# A nanobody against a Desulfovibrio ATP-binding protein

The target is an ATP-binding protein from Desulfovibrio, possibly a single domain of it.

Target sequence: MAVIFVCGVHGAGKTTFCQKLAKGLNVPHFSASALIKEKSAQAISDEAGDKRVKNIDDNQTLLIAAVREKAALHAKIILDGHTTIIDNSGCYQRLPETVFRDLGITAMVLLEVPAPEIVRRLSLRDGTAPNANFIAAHQAVEKEHARHLADAIKVQLYNLDGSKEGLLDILGKL

Starting nanobody (VHH): QVQLVESGGGLVQAEGSLRLSCLVSGDVLNVKEMGWYRQAPGKQREFVARIRVYWGPSYADSVRGRFTISKDNSKKTLYLQMGSLQPEDTAVYYCRLEGYFEYWGQGTQVTVSS

Numbering runs sequentially along each chain and follows no antibody scheme. The target's site has three parts: a strand and loop from I85 to S89, met mainly by the binder's CDR1; a patch around H10 and L122 to H138, met by CDR2; and a helical surface around I36, S40 and N59, met by CDR3.

The structures here are modeled, so every binding effect is a prediction rather than a measurement. Each mutant is built from and compared with the working design, the best one so far. Edits always refer to the binder.

## CDR1 and CDR2

M34E ranks better and becomes the working design. Neither methionine nor glutamate at this CDR1 position keeps a contact with the target. Elsewhere, binder W55 gains a hydrogen bond to target D126 and framework K76 settles against target N88, so the benefit may be indirect.

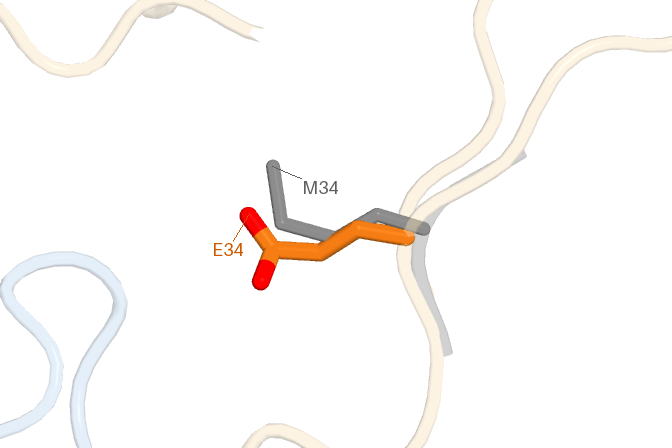
M34E has no target residue near enough to draw; close-ups show old side chains in gray, new ones in orange and target residues in blue. Throughout, dashed lines are the polar contacts of just the one model drawn; only those that persist from model to model count as bonds in the text.

With Y54R, predicted binding is far weaker. This CDR2 tyrosine lies against target H10, L122, I135 and H138, hydrogen-bonds to H138 and pairs its backbone with that of N131. The arginine mutant cannot be placed reliably, perhaps because a flexible, charged chain suits this largely nonpolar pocket poorly.

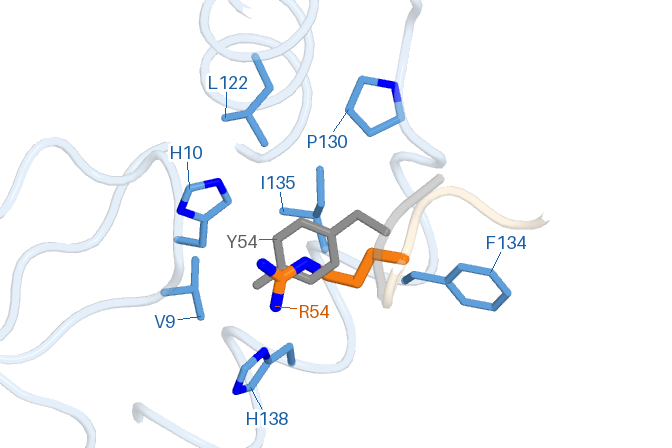
Y54R is overlaid on the earlier pose, among target H10, L122, F134, I135 and H138.

G26Q leaves the ranking about the same and is not kept. Both residues hydrogen-bond to target N88 through the CDR1 backbone, an interaction that needs no side chain.

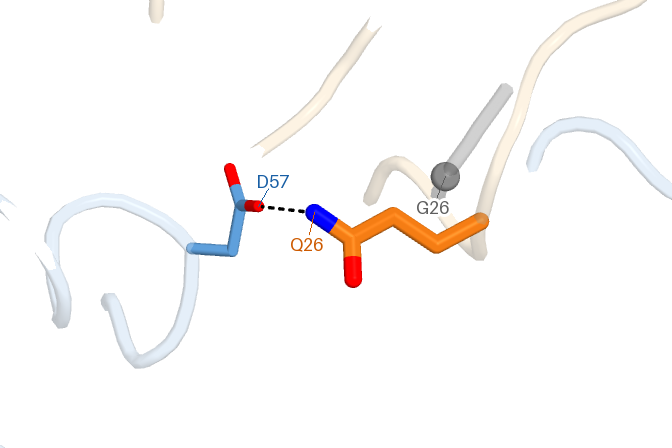
G26Q is shown with target D57.

P57S also makes little difference to the prediction, so proline stays. Neither residue at this CDR2 position touches the target consistently.

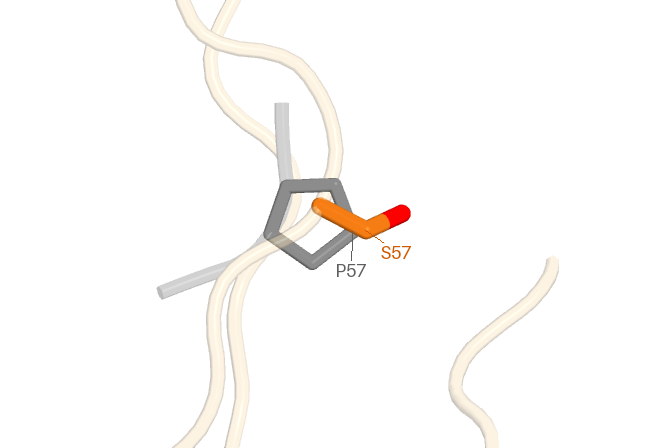
P57S is shown with no target residue in drawing range.

## The three loops across the site

V28I/L29F/Y100K comes out far behind in the prediction. In the working design, binder V28 pairs backbones with target N88, binder L29 rests on target I56 and I85, and CDR3's Y100 covers target S33, I36 and N59. The mutant has no dependable pose. Crowding in CDR1 or a charge beside target I36 could be responsible, but these effects cannot be separated.

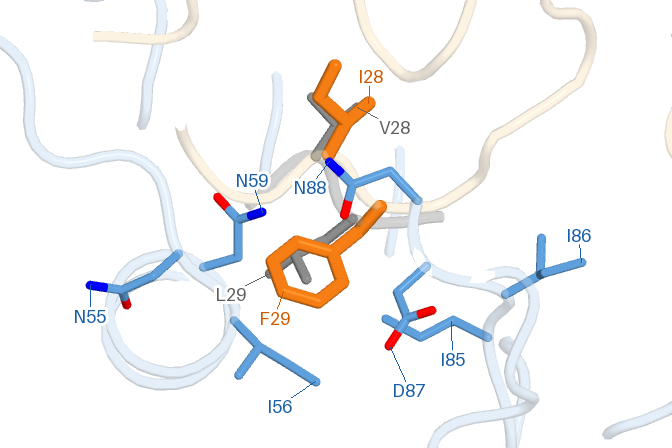
L29F and V28I are shown near target I56, I85 and N88.

The calculation strongly disfavors N30V/R52T/Y54F. Binder N30 normally pairs backbones with target I86, and binder R52 forms a salt bridge with target D126. Threonine lacks that charge, and phenylalanine lacks Y54's hydroxyl for bonding to target H138. Either loss could matter, though the mutant's placement is too uncertain to tell.

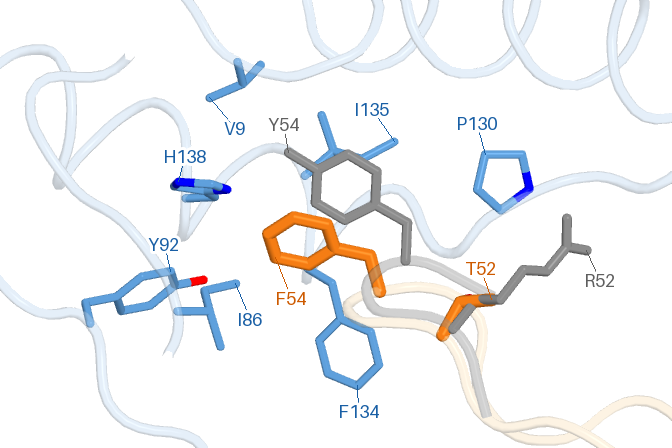
Y54F and R52T are overlaid on the earlier pose, near target I86, F134 and H138.

R52E/W55T/F101I ranks worse. Before the edits, binder W55 spreads over target L122, D126, T128 and P130, and binder F101 touches target S40 and V53. No trustworthy pose emerges afterward. Two aromatic side chains are gone and an acid replaces the partner of target D126, so lost packing and repulsion are both plausible causes.

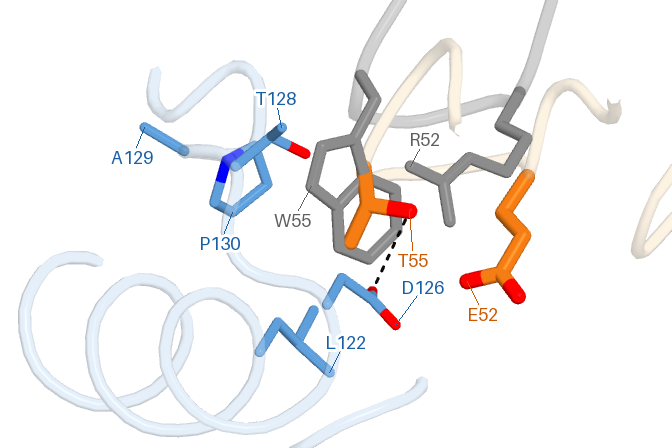
W55T and R52E are shown with target L122, D126, T128 and P130.

## CDR3, the helical surface and the other loop contacts

D27H/F101Q/Y103R brings a predicted gain and is carried forward. Binder D27 only grazes the target, whereas H27 hydrogen-bonds to target D87 and lies against D87 and Q93. Removing a negative charge near that aspartate may help. In CDR3, Q101 hydrogen-bonds to target S40 and N59, while position 103 makes no lasting contact in either form. Framework K71 also gains a bond to the backbone of target N88. No single edit can take the credit.

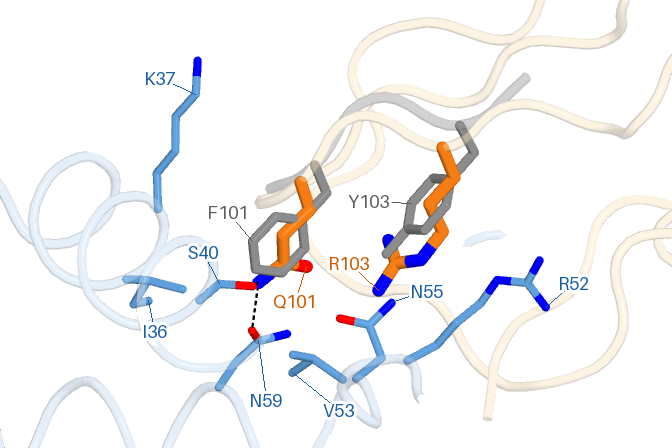
F101Q and Y103R are shown with target I36, K37, S40 and N59.

Y100L gives weaker predicted binding. Leucine still reaches target S33, I36 and N59 but loses tyrosine's contact with target I85, and binder Q101 no longer rests on target S40. The larger, hydroxyl-bearing ring probably fits this partly polar surface better.

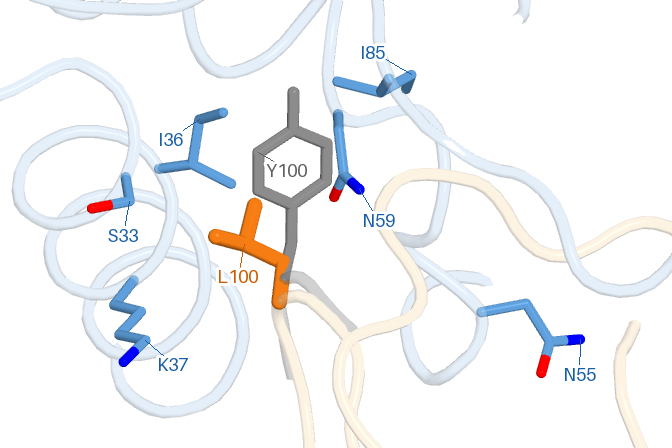
Y100L is shown among target S33, I36, N59 and I85.

P57S, repeated in the current working design, again ranks about level and is set aside. The position still has no persistent partner on the target.

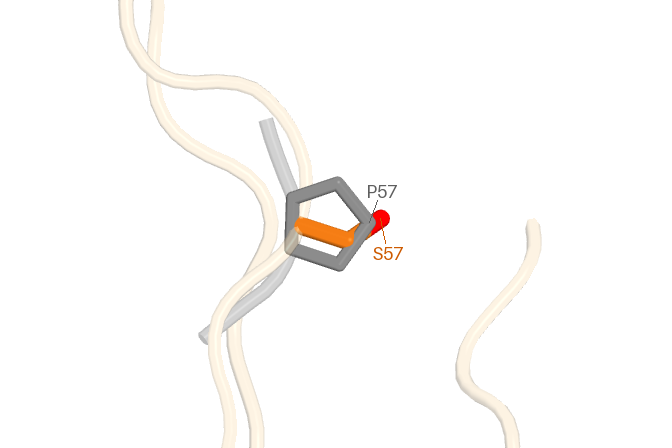
P57S is shown without target residues, as none lies close enough.

H27N/V28A/Y100L is a predicted loss. Binder N27 gives up histidine's contacts with target D87 and Q93, and binder L100 loses target S33 and I85. Binder A28 preserves valine's interactions with target N88. Since Y100L is unfavorable alone, this mutant does not establish a cost for either CDR1 edit.

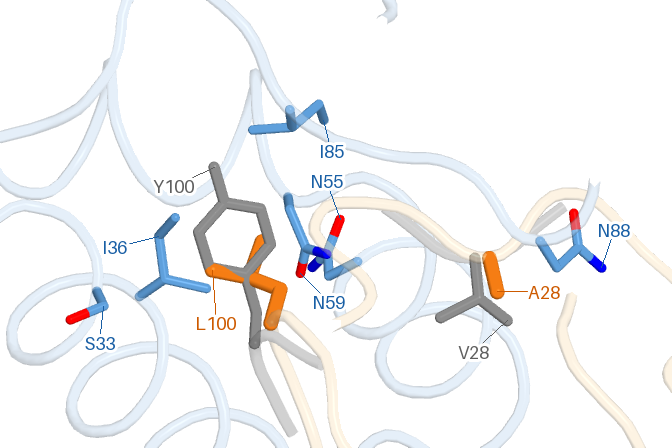
Y100L and V28A are shown with target I36, N59, I85 and N88.

## The CDR2 patch and the neighboring strand and helices

W55G/P57S/Q101F comes out ahead in the prediction and becomes the working design. Glycine gives up all of tryptophan's contacts, but the backbone of binder S57 now hydrogen-bonds to target T128. Binder R52 adds packing against target D126, as does binder Y54 against target H138. The restored F101 trades glutamine's hydrogen bonds for packing on target I36, K37 and S40. Glycine's flexibility may let CDR2 settle differently, although its contribution is not isolated.

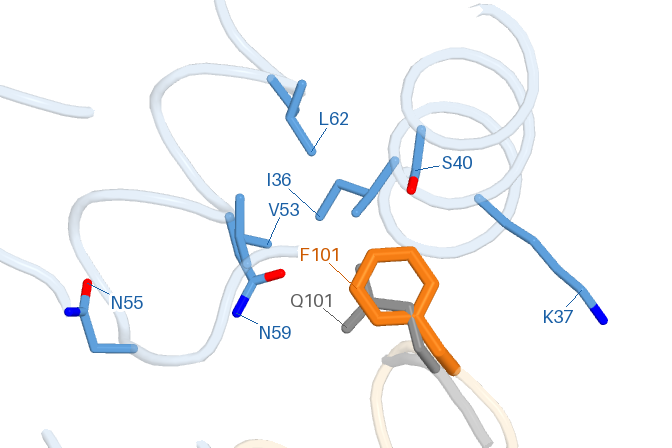
Q101F is shown with target I36, K37, S40 and N59.

V28A/N30Q/Y100T ranks far worse. Binder A28 and Q30 keep the backbone pairing with target N88 and I86. Binder T100 still touches target I36 and N59, but hydrogen-bonds to N59 where tyrosine reaches target Q60. Binder K32 also comes near the like-charged target K37. Repulsion and loss of the ring may contribute, though the largely preserved contacts do not fully explain so large a drop.

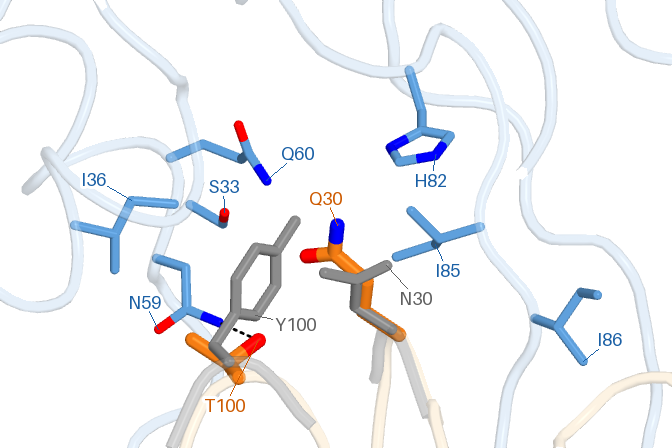
Y100T and N30Q are shown with target I36, N59, Q60, I85 and I86.

For V31Y/V53W/Y54F, the predicted loss is large. Binder Y31 keeps its backbone bond to target I86, and binder W53 extends from I86 to target P130 and F134. Binder F54 leaves tyrosine's pocket for target T128, A129 and P130, losing the bonds to target H138 and N131. The bulkier neighbor may displace it, or the missing hydroxyl may loosen it.

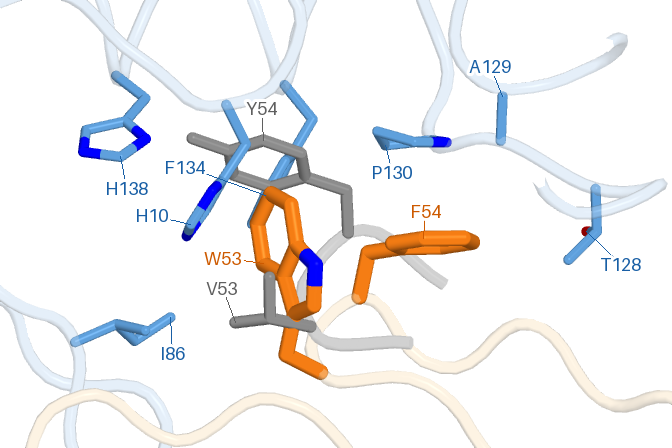
Y54F and V53W are shown with target I86, T128, P130, F134 and H138.

V31A/R52L/Y100F is heavily disfavored by the calculation. The edits shrink a side chain lying against target D87 and N88, remove the charge paired with target D126, and delete the hydroxyl that presumably bonds to target Q60. Without a reliable pose, the cause remains unresolved.

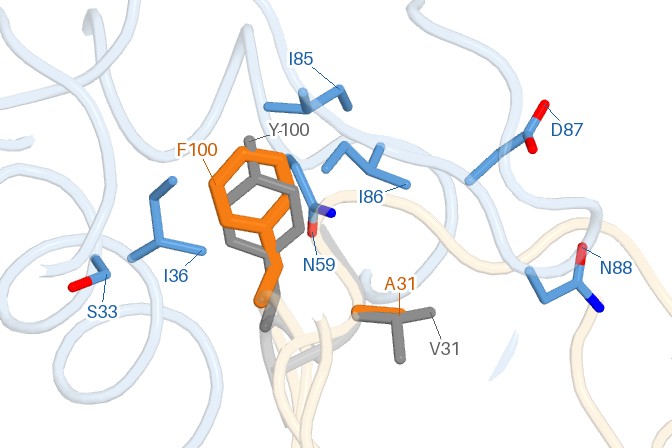
Y100F and V31A are shown with target I36, N59, I86, D87 and N88.

S57P weakens predicted binding, so serine stays. Proline only brushes target T128, and the backbone hydrogen bond disappears, plausibly because proline has no amide hydrogen to donate. The two residues rank alike in the designs containing W55, which suggests that serine helps only once the loop changes around G55.

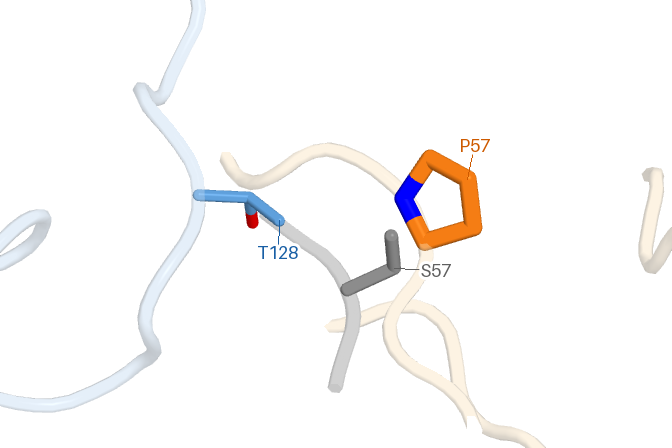
S57P is shown beside target T128.

## The whole interface

The best design carries D27H/M34E/W55G/P57S/Y103R, with position 101 back to phenylalanine. It ranks far better than the start, and its interface is predicted with moderate confidence.

Final sequence: QVQLVESGGGLVQAEGSLRLSCLVSGHVLNVKEEGWYRQAPGKQREFVARIRVYGGSSYADSVRGRFTISKDNSKKTLYLQMGSLQPEDTAVYYCRLEGYFERWGQGTQVTVSS

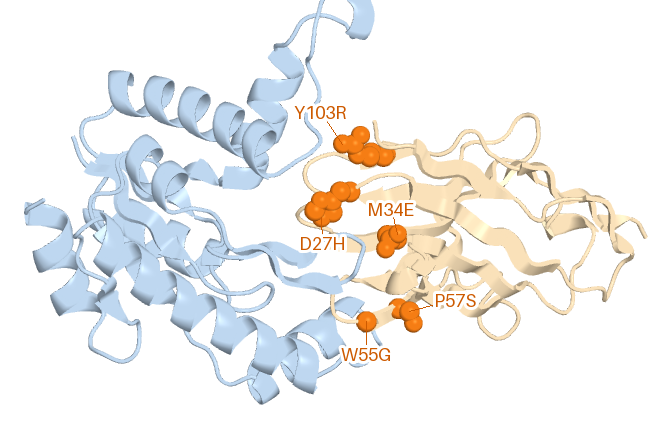
The final complex shows the target in pale blue and the binder in pale orange, with side chains that differ from the start as orange spheres.

Along target I85 to N88, the predictions favor backbone hydrogen bonds from binder positions 26, 28, 30 and 31, supported by the modest nonpolar side chains of L29 and V31. Histidine at binder position 27 appears to suit target D87, though it is never tested alone. Away from the contacts, glutamate is preferred to methionine at binder position 34.

In CDR2, they favor Y54 filling the pocket and bonding to target H138, positively charged R52 opposite target D126, and S57, in the company of G55, offering its backbone to target T128. In CDR3, they favor aromatic rings against the helices, with Y100 reaching target Q60 and F101 on target I36, K37 and S40, although glutamine at 101 also appears in an improved design.

The clearest things to avoid in the binder are arginine at 54, leucine at 100 and proline at 57 once G55 is present. Combinations that remove R52, replace either Y54 or Y100, or add bulk at 29, 31 or 53 are also disfavored, though each edit's share of those predicted losses is unknown.